The target is bacteriophage lambda head decoration protein D.

Target sequence: MSYERSTTIFGKEKTILELAEELFQNTTVKVKASDVPIENGKRILKAGTILSKEGKKVNDSSAYGVVYRDVNLTYSNVTETVLVTIFGFVKEAALPVAPSAEAKAAMKMIMFV

Starting minibinder: DEEELERMLEALLAAAEDPDSDRARPARLMLRQLRRFRRRAKRSSSKERRKFRRIFKWFKKIVKDMLQ

Predicted complex (target, then binder):
């Protein structure tokens, strides 16, 4: 089973990071593919989705970081390792869901601009 | 700028050396990132100076909030 790869990205990468493409820190979070719903025939974990350490979509004080890039999980039925930004400068308007005050407070090393 | 950056590095190092603090691991991360920033800023052109000043301003805020 193949996953969609980011080989089609041109120029600067489409990311939620602002100002400094090299000044960020990612880590890995395990995400159960079945926890991401199918929409329009695809199972896409959108860049900027706020995750807990357990890999759940959250928007509260359990927030750990934001998904680094869109991840196509359409053909996965297992737990996948997903890149999550835990330090950086993130454009708030680019997130699929606006972060709550509680989520921002939990993600102390992310500056929402 | 360089004096303030050095003070930030010293504060981060002190926090990183405190094994009982919830801030030790985040401080080590920030110390690494701030050192990378300094190396990159030393090689920057005059065209990049405004960008590096803006990034430094954001670093200051993150470090201040983290160490409080």
């Amino acid at each position: 089973m193949s996953y969609e790869r980011s080989t089609t990205i041109f120029g600067k990468e489409k990311t939620i990071l602002e100002l400094a493409e090299e000044l960020f820190q990612n880590t890995t979070v395990k995400v159960k593919a079945s926890d991401v719903p199918i929409e329009n025939g695809k199972r896409i974990l959108k860049a900027g989705t706020i995750l807990s350490k357990e890999g759940k979509k959250v928007n509260d004080s359990s927030a750990y970081g934001v998904v680094y890039r869109d991840v196509n999980l359409t053909y996965s039925n297992v737990t996948e390792t997903v890149l999550v930004t835990i330090f950086g400068f993130v454009k708030e308007a680019a997130l699929p869901v606006a972060p709550s005050a509680e989520a921002k407070a939990a993600m102390k090393m992310i500056m929402f601009v | 700028d360089e004096e303030e950056l050095e003070r930030m590095l010293e504060a981060l190092l002190a926090a990183a050396e405190d094994p009982d603090s919830d801030r030790a691991r985040p401080a080590r991360l920030m110390l690494r990132q701030l050192r990378r920033f300094r190396r990159r800023a030393k090689r920057s052109s005059s065209k990049e100076r405004r960008k590096f000043r803006r990034i430094f301003k954001w670093f200051k805020k993150i470090v201040k909030d983290m160490l409080q």

Nothing here was measured: every structure and every effect on binding is a computed prediction.

## Candidate 1: position 30

The first mutation was M to L at position 30, in the binder's second helix, where methionine lay against the target's F87 and M109. Predicted binding held steady. Leucine kept F87 but lost M109, while the binder's W58 picked up F87 and G88, perhaps compensating. The starting design remained the template, the best so far and the basis for the next mutation.

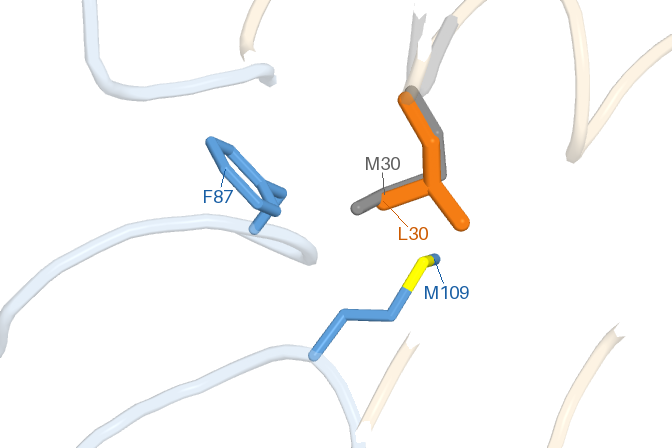
M to L at position 30 (old binder overlaid on the new pose), with the old side chain gray, the new one orange and target F87 and M109 blue. These views use one predicted model apiece and draw its polar contacts as dashes; the description keeps to bonds found in a majority of the models.

## Candidate 2: position 36

R to Q at position 36 replaced a helix 2 arginine that only grazed the target's E22. This looked like a step backward for predicted binding, and was dropped. The model could not place the binder reliably. Positive charge near that glutamate may have mattered more than the faint contact suggested.

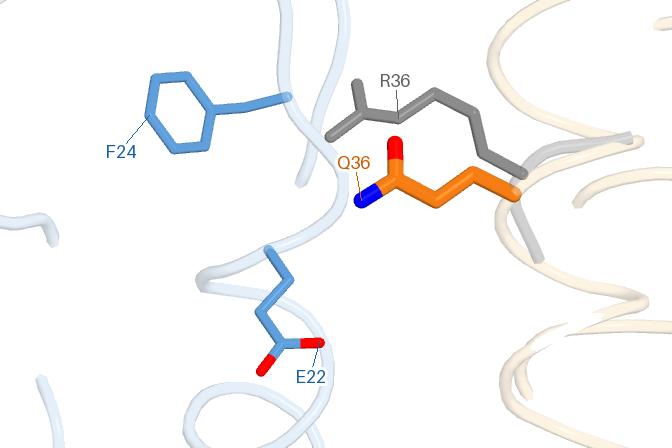
R to Q at position 36, near target E22 and F24.

## Candidate 3: position 55

I to E at position 55 changed a helix 3 residue resting on the target's L19. It was a predicted loss for binding and was discarded. No dependable pose emerged, plausibly because a charged carboxylate makes a poor neighbor for leucine.

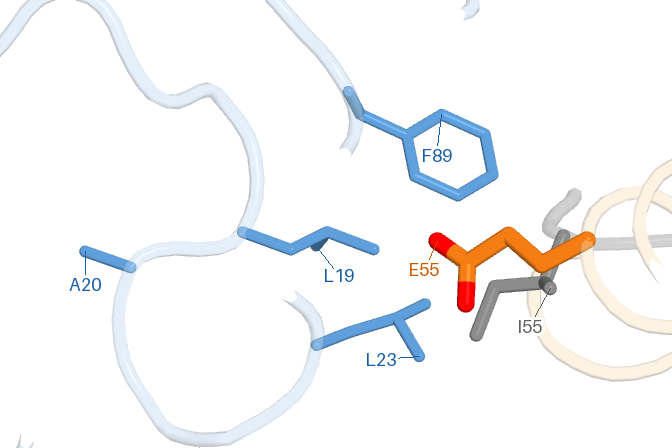
I to E at position 55, with target L19, A20, L23 and F89.

## Candidate 4: positions 29 and 62

L to S at position 29 came with I to L at position 62. The binder's L29 had touched target Q25, I86, F87 and M109, and its I62 had touched F89, M109 and M111. The mutant was expected to hold on more loosely than the template, which stayed. Its placement was uncertain. Small, polar serine may have given up useful nonpolar surface, but either mutation could have been responsible.

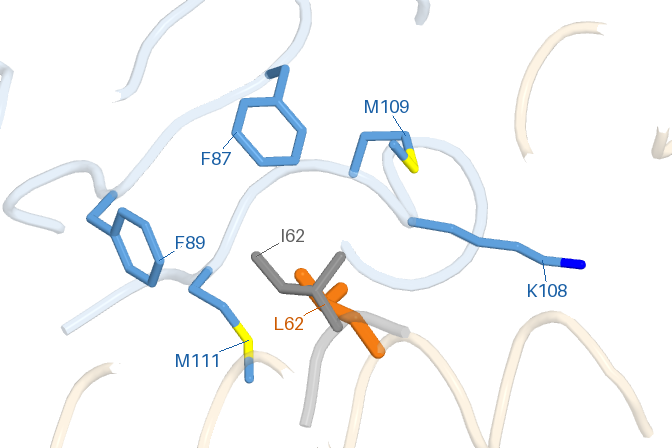
I to L at position 62, with target F87, F89, K108, M109 and M111.

## Candidate 5: positions 30 and 40

This candidate paired M to F at position 30 with R to K at position 40. The methionine had met target F87 and M109, and the arginine had formed a salt bridge with target E22. The pair probably impaired binding, by the model's account, and was rejected. With no trustworthy pose, a crowded ring and a shorter basic side chain both remained suspects.

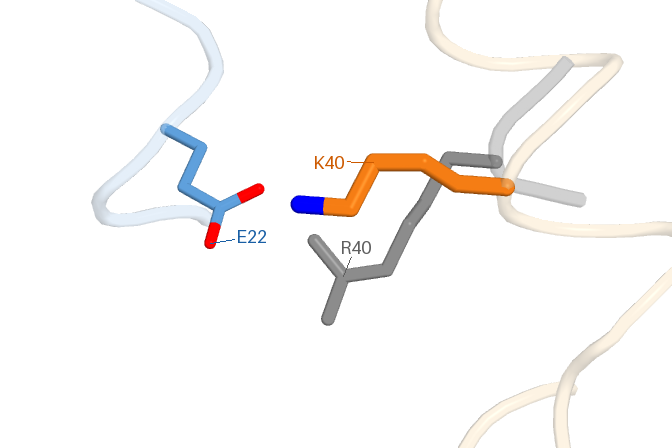
R to K at position 40 beside target E22, with the variant overlaid on the earlier pose.

## Candidate 6: positions 29, 33 and 59

Next came L to R at position 29, Q to H at position 33 and F to M at position 59. All the original residues had touched the target's F87, with L29 also reaching Q25, I86 and M109, and F59 reaching L23. Predicted binding dropped, so the template stood. The pose was unresolved. Arginine's charge may have suited this greasy patch poorly, though it was not tested alone.

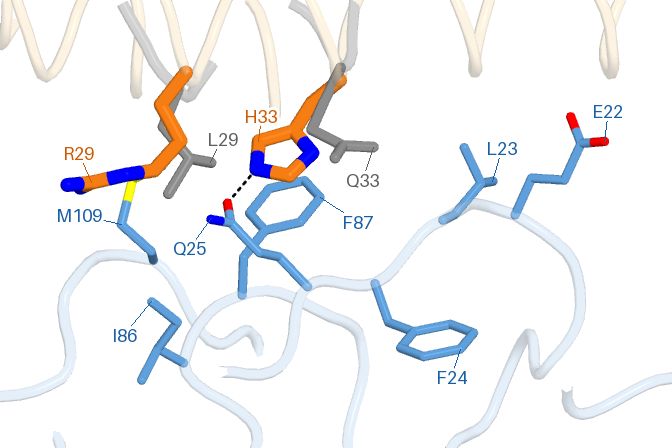
Q to H at position 33 and L to R at position 29, with target E22, L23, F24, Q25, I86, F87 and M109.

## Candidate 7: position 65

D to R at position 65 altered a helix 3 residue with no consistent target contact. In the model it looked like an improvement, and it became the template. Arginine lay along the target's K108 and hydrogen-bonded to the backbone of K108 and I110, while the binder's F59 gained F89. The likely reason is that arginine can reach backbone carbonyls and donate hydrogen bonds, which a short aspartate cannot.

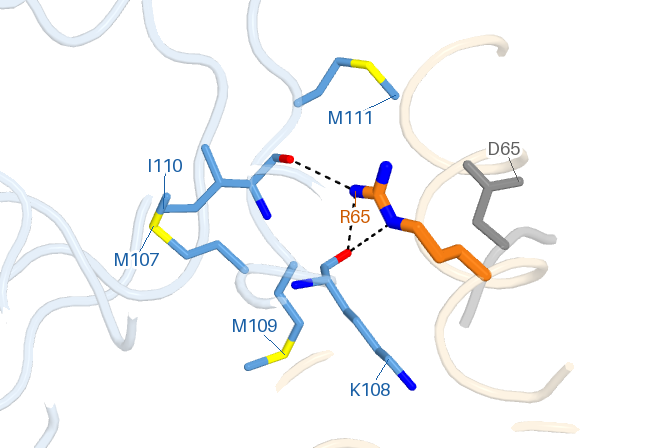
D to R at position 65, with target M107, K108, M109, I110 and M111.

## Candidate 8: positions 26 and 58

P to A at position 26 was combined with W to Y at position 58. The proline had touched target M109, and the tryptophan F89, M111 and V113. Together they were a predicted gain for binding, and both were kept.

The pose shifted. A26 added F87 and a backbone hydrogen bond with target Q25, and Y58 added L19. The binder's D22 reached Y64 and I86, its Q33 moved from F87 to L23, and its L29 and M30 left M109. Freeing a backbone NH and shrinking a ring may both have helped the helices resettle.

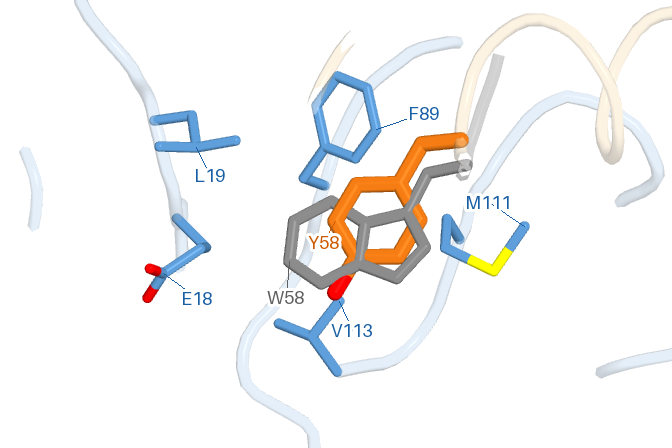
W to Y at position 58, with target E18, L19, F89, M111 and V113.

## Candidate 9: positions 59 and 61

F to M at position 59 returned, now with K to I at position 61. The phenylalanine had contacted target F87 and F89, and the lysine M111. The binder was predicted to grip more tightly than the template, and replaced it.

M59 settled against target L23, I61 stayed on M111, and the binder's I55 traded L23 for F89. Binder A26 lost M109, and R54 lost a salt bridge with E18. Flexible methionine may have eased the fit, but its effect was not isolated.

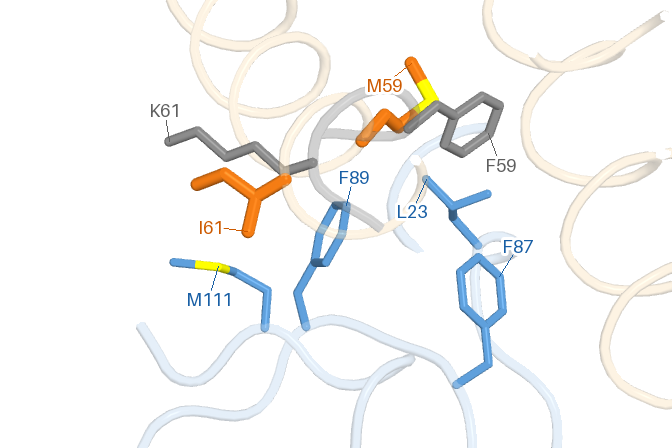
F to M at position 59 and K to I at position 61, with target L23, F87, F89 and M111.

## Candidate 10: position 22

D to E at position 22 lengthened a helix 2 residue that touched target I86 and hydrogen-bonded with Q25 through both backbone and side chain. The prediction was that it probably improved binding, so it was carried forward. Glutamate kept I86 and the backbone bond, and now leaned on and hydrogen-bonded to target Y64. The binder's K51 gained L19, while A26 lost its bond with Q25. The extra length likely made Y64 easier to reach.

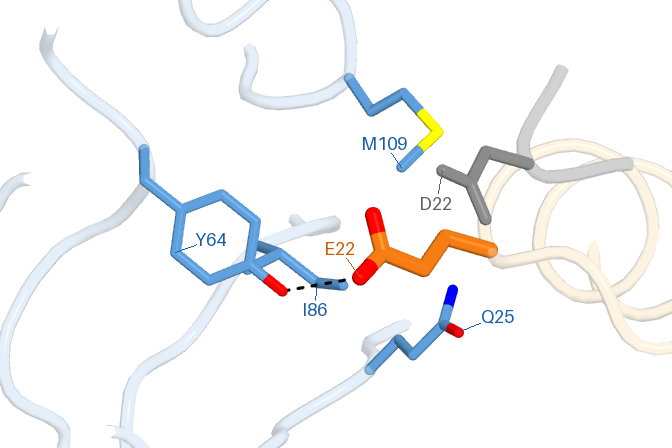
D to E at position 22, with target Q25, Y64, I86 and M109.

## Candidate 11: position 48

E to Q at position 48 removed a helix 3 charge that had no lasting target partner. Modelled binding stayed level, and the template was retained. Glutamine found no regular partner either, suggesting the position lay outside the interface.

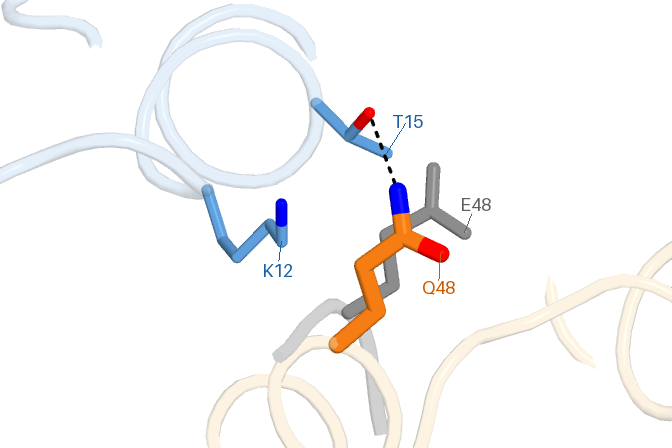
E to Q at position 48 near target K12 and T15, with the old binder overlaid on the new pose.

## Candidate 12: positions 23, 51 and 63

This candidate combined R to E at position 23, K to R at position 51 and V to A at position 63. Binder R23 had brushed target M109, K51 had touched L19 and formed a salt bridge with E18, and V63 had no stable contact. The trio looked like a step forward in the model and became the template. R51 paired with target E21 instead, E23 still only brushed M109, and A63 stayed clear. These contacts did not clearly explain the gain.

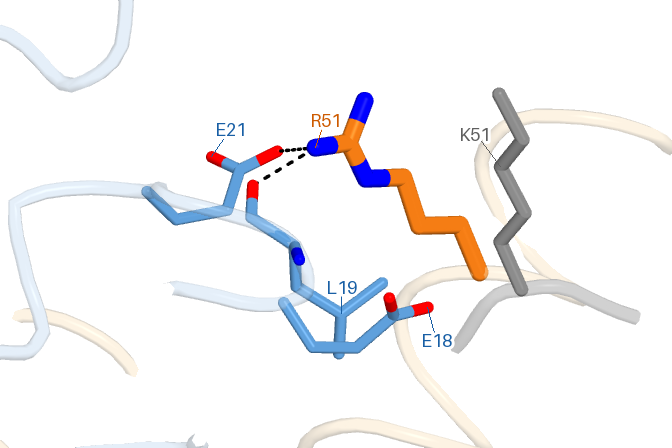
K to R at position 51, with target E18, L19 and E21.

## Candidate 13: positions 33 and 51

Q to H at position 33 accompanied R to K at position 51. The glutamine had rested on target L23, and the arginine had paired with E21. The combination was computed to be binding-neutral and was not adopted. Both contacts survived, K51 added L19, and the binder's R36 formed a salt bridge with target E22. Either positive side chain seemed adequate at 51.

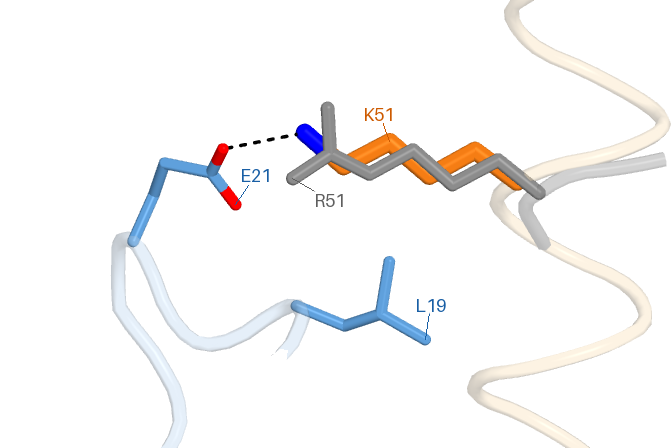
R to K at position 51, with target L19 and E21.

## Candidate 14: position 61

I to A at position 61 trimmed a side chain lying against target M111. The binder was expected to hold on about as tightly as the template, which kept its place. Alanine hardly reached M111, so that contact probably contributed little.

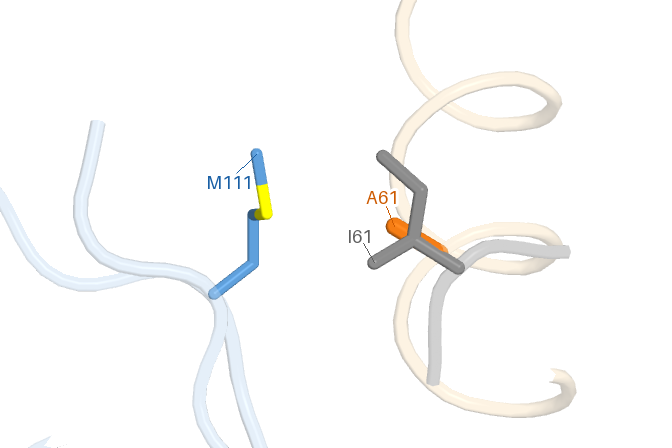
I to A at position 61, beside target M111.

## Candidate 15: positions 22, 51 and 62

The mutations were E to N at position 22, R to W at position 51 and I to Y at position 62. Binder E22 had engaged target Q25, Y64 and I86, R51 had paired with E21, and I62 had nestled among F87, F89, M109 and M111. The model indicated that binding was probably badly impaired, and the set was discarded.

N22 touched I86 and M109 but lost the hydrogen bonds, W51 swapped the salt bridge for L19, and Y62 lost F89. The binder's I55, Y58 and M66 also lost hydrophobic contacts. Missing polar bonds and a bulky tyrosine may each have contributed.

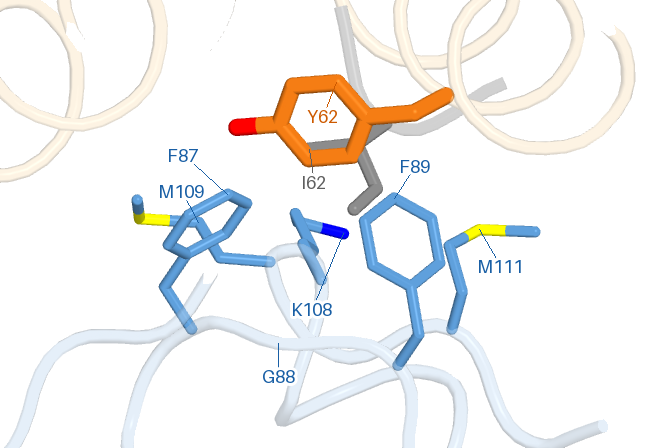
I to Y at position 62, with target F87, G88, F89, K108, M109 and M111.

## Candidate 16: positions 25 and 26

R to N at position 25 and A to L at position 26 changed neighbors that touched target Q25 and F87, respectively. Predicted binding fell sharply, and neither was kept. The model found no convincing placement. Leucine may have been too large beside F87, or asparagine may have weakened the helix.

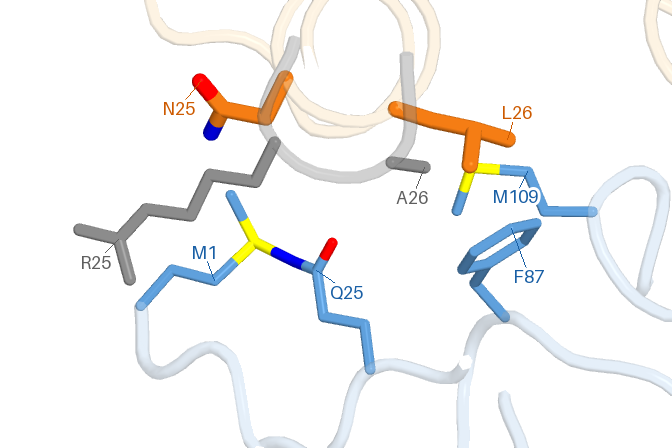
A to L at position 26 and R to N at position 25, with target M1, Q25, F87 and M109.

## Candidate 17: position 22

E to Q at position 22 neutralized the residue that hydrogen-bonded with target Q25 and Y64 and lay against Y64 and I86. In the model it looked like a wash, leaving the template unchanged. Glutamine kept the hydrogen bonds and I86, and the binder's R36 paired with target E22. Reach appeared to matter more than charge.

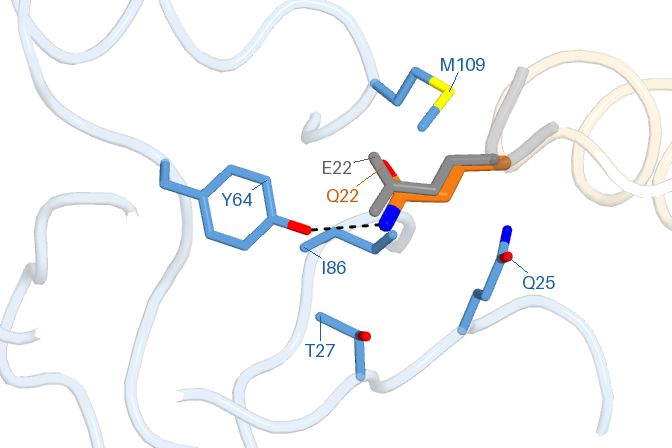
E to Q at position 22, with target Q25, T27, Y64, I86 and M109.

## What this target wants

Candidate 12 was the best overall, with a confidently modelled interface and far better predicted binding than the starting design.

Final sequence: DEEELERMLEALLAAAEDPDSEEARAARLMLRQLRRFRRRAKRSSSKERRRFRRIFKYMKIIAKRMLQ

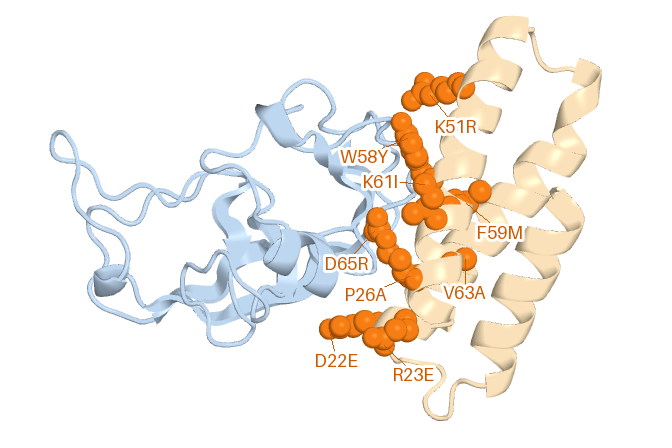
The final complex, with the target pale blue, the binder pale orange and side chains that differ from the start as orange spheres.

The predictions favored a largely hydrophobic face spanning two helices. Binder A26, L29 and M30 covered the target's F87, while I55, Y58, M59 and I62 spread over L19, L23, F87, F89, M109, M111 and V113. Around that core, they favored arginine at 65 to reach the target's backbone, glutamate or glutamine at 22 to reach Y64, and a positive residue at 51 facing E21. Positions 48 and 61 tolerated the substitutions tried.

The clearest things to avoid, in the model, were a negative charge at 55 and the loss of arginine at 36. Polar or charged residues at 29 and extra bulk at 26 or 62 also looked risky, though they were only tested alongside other mutations.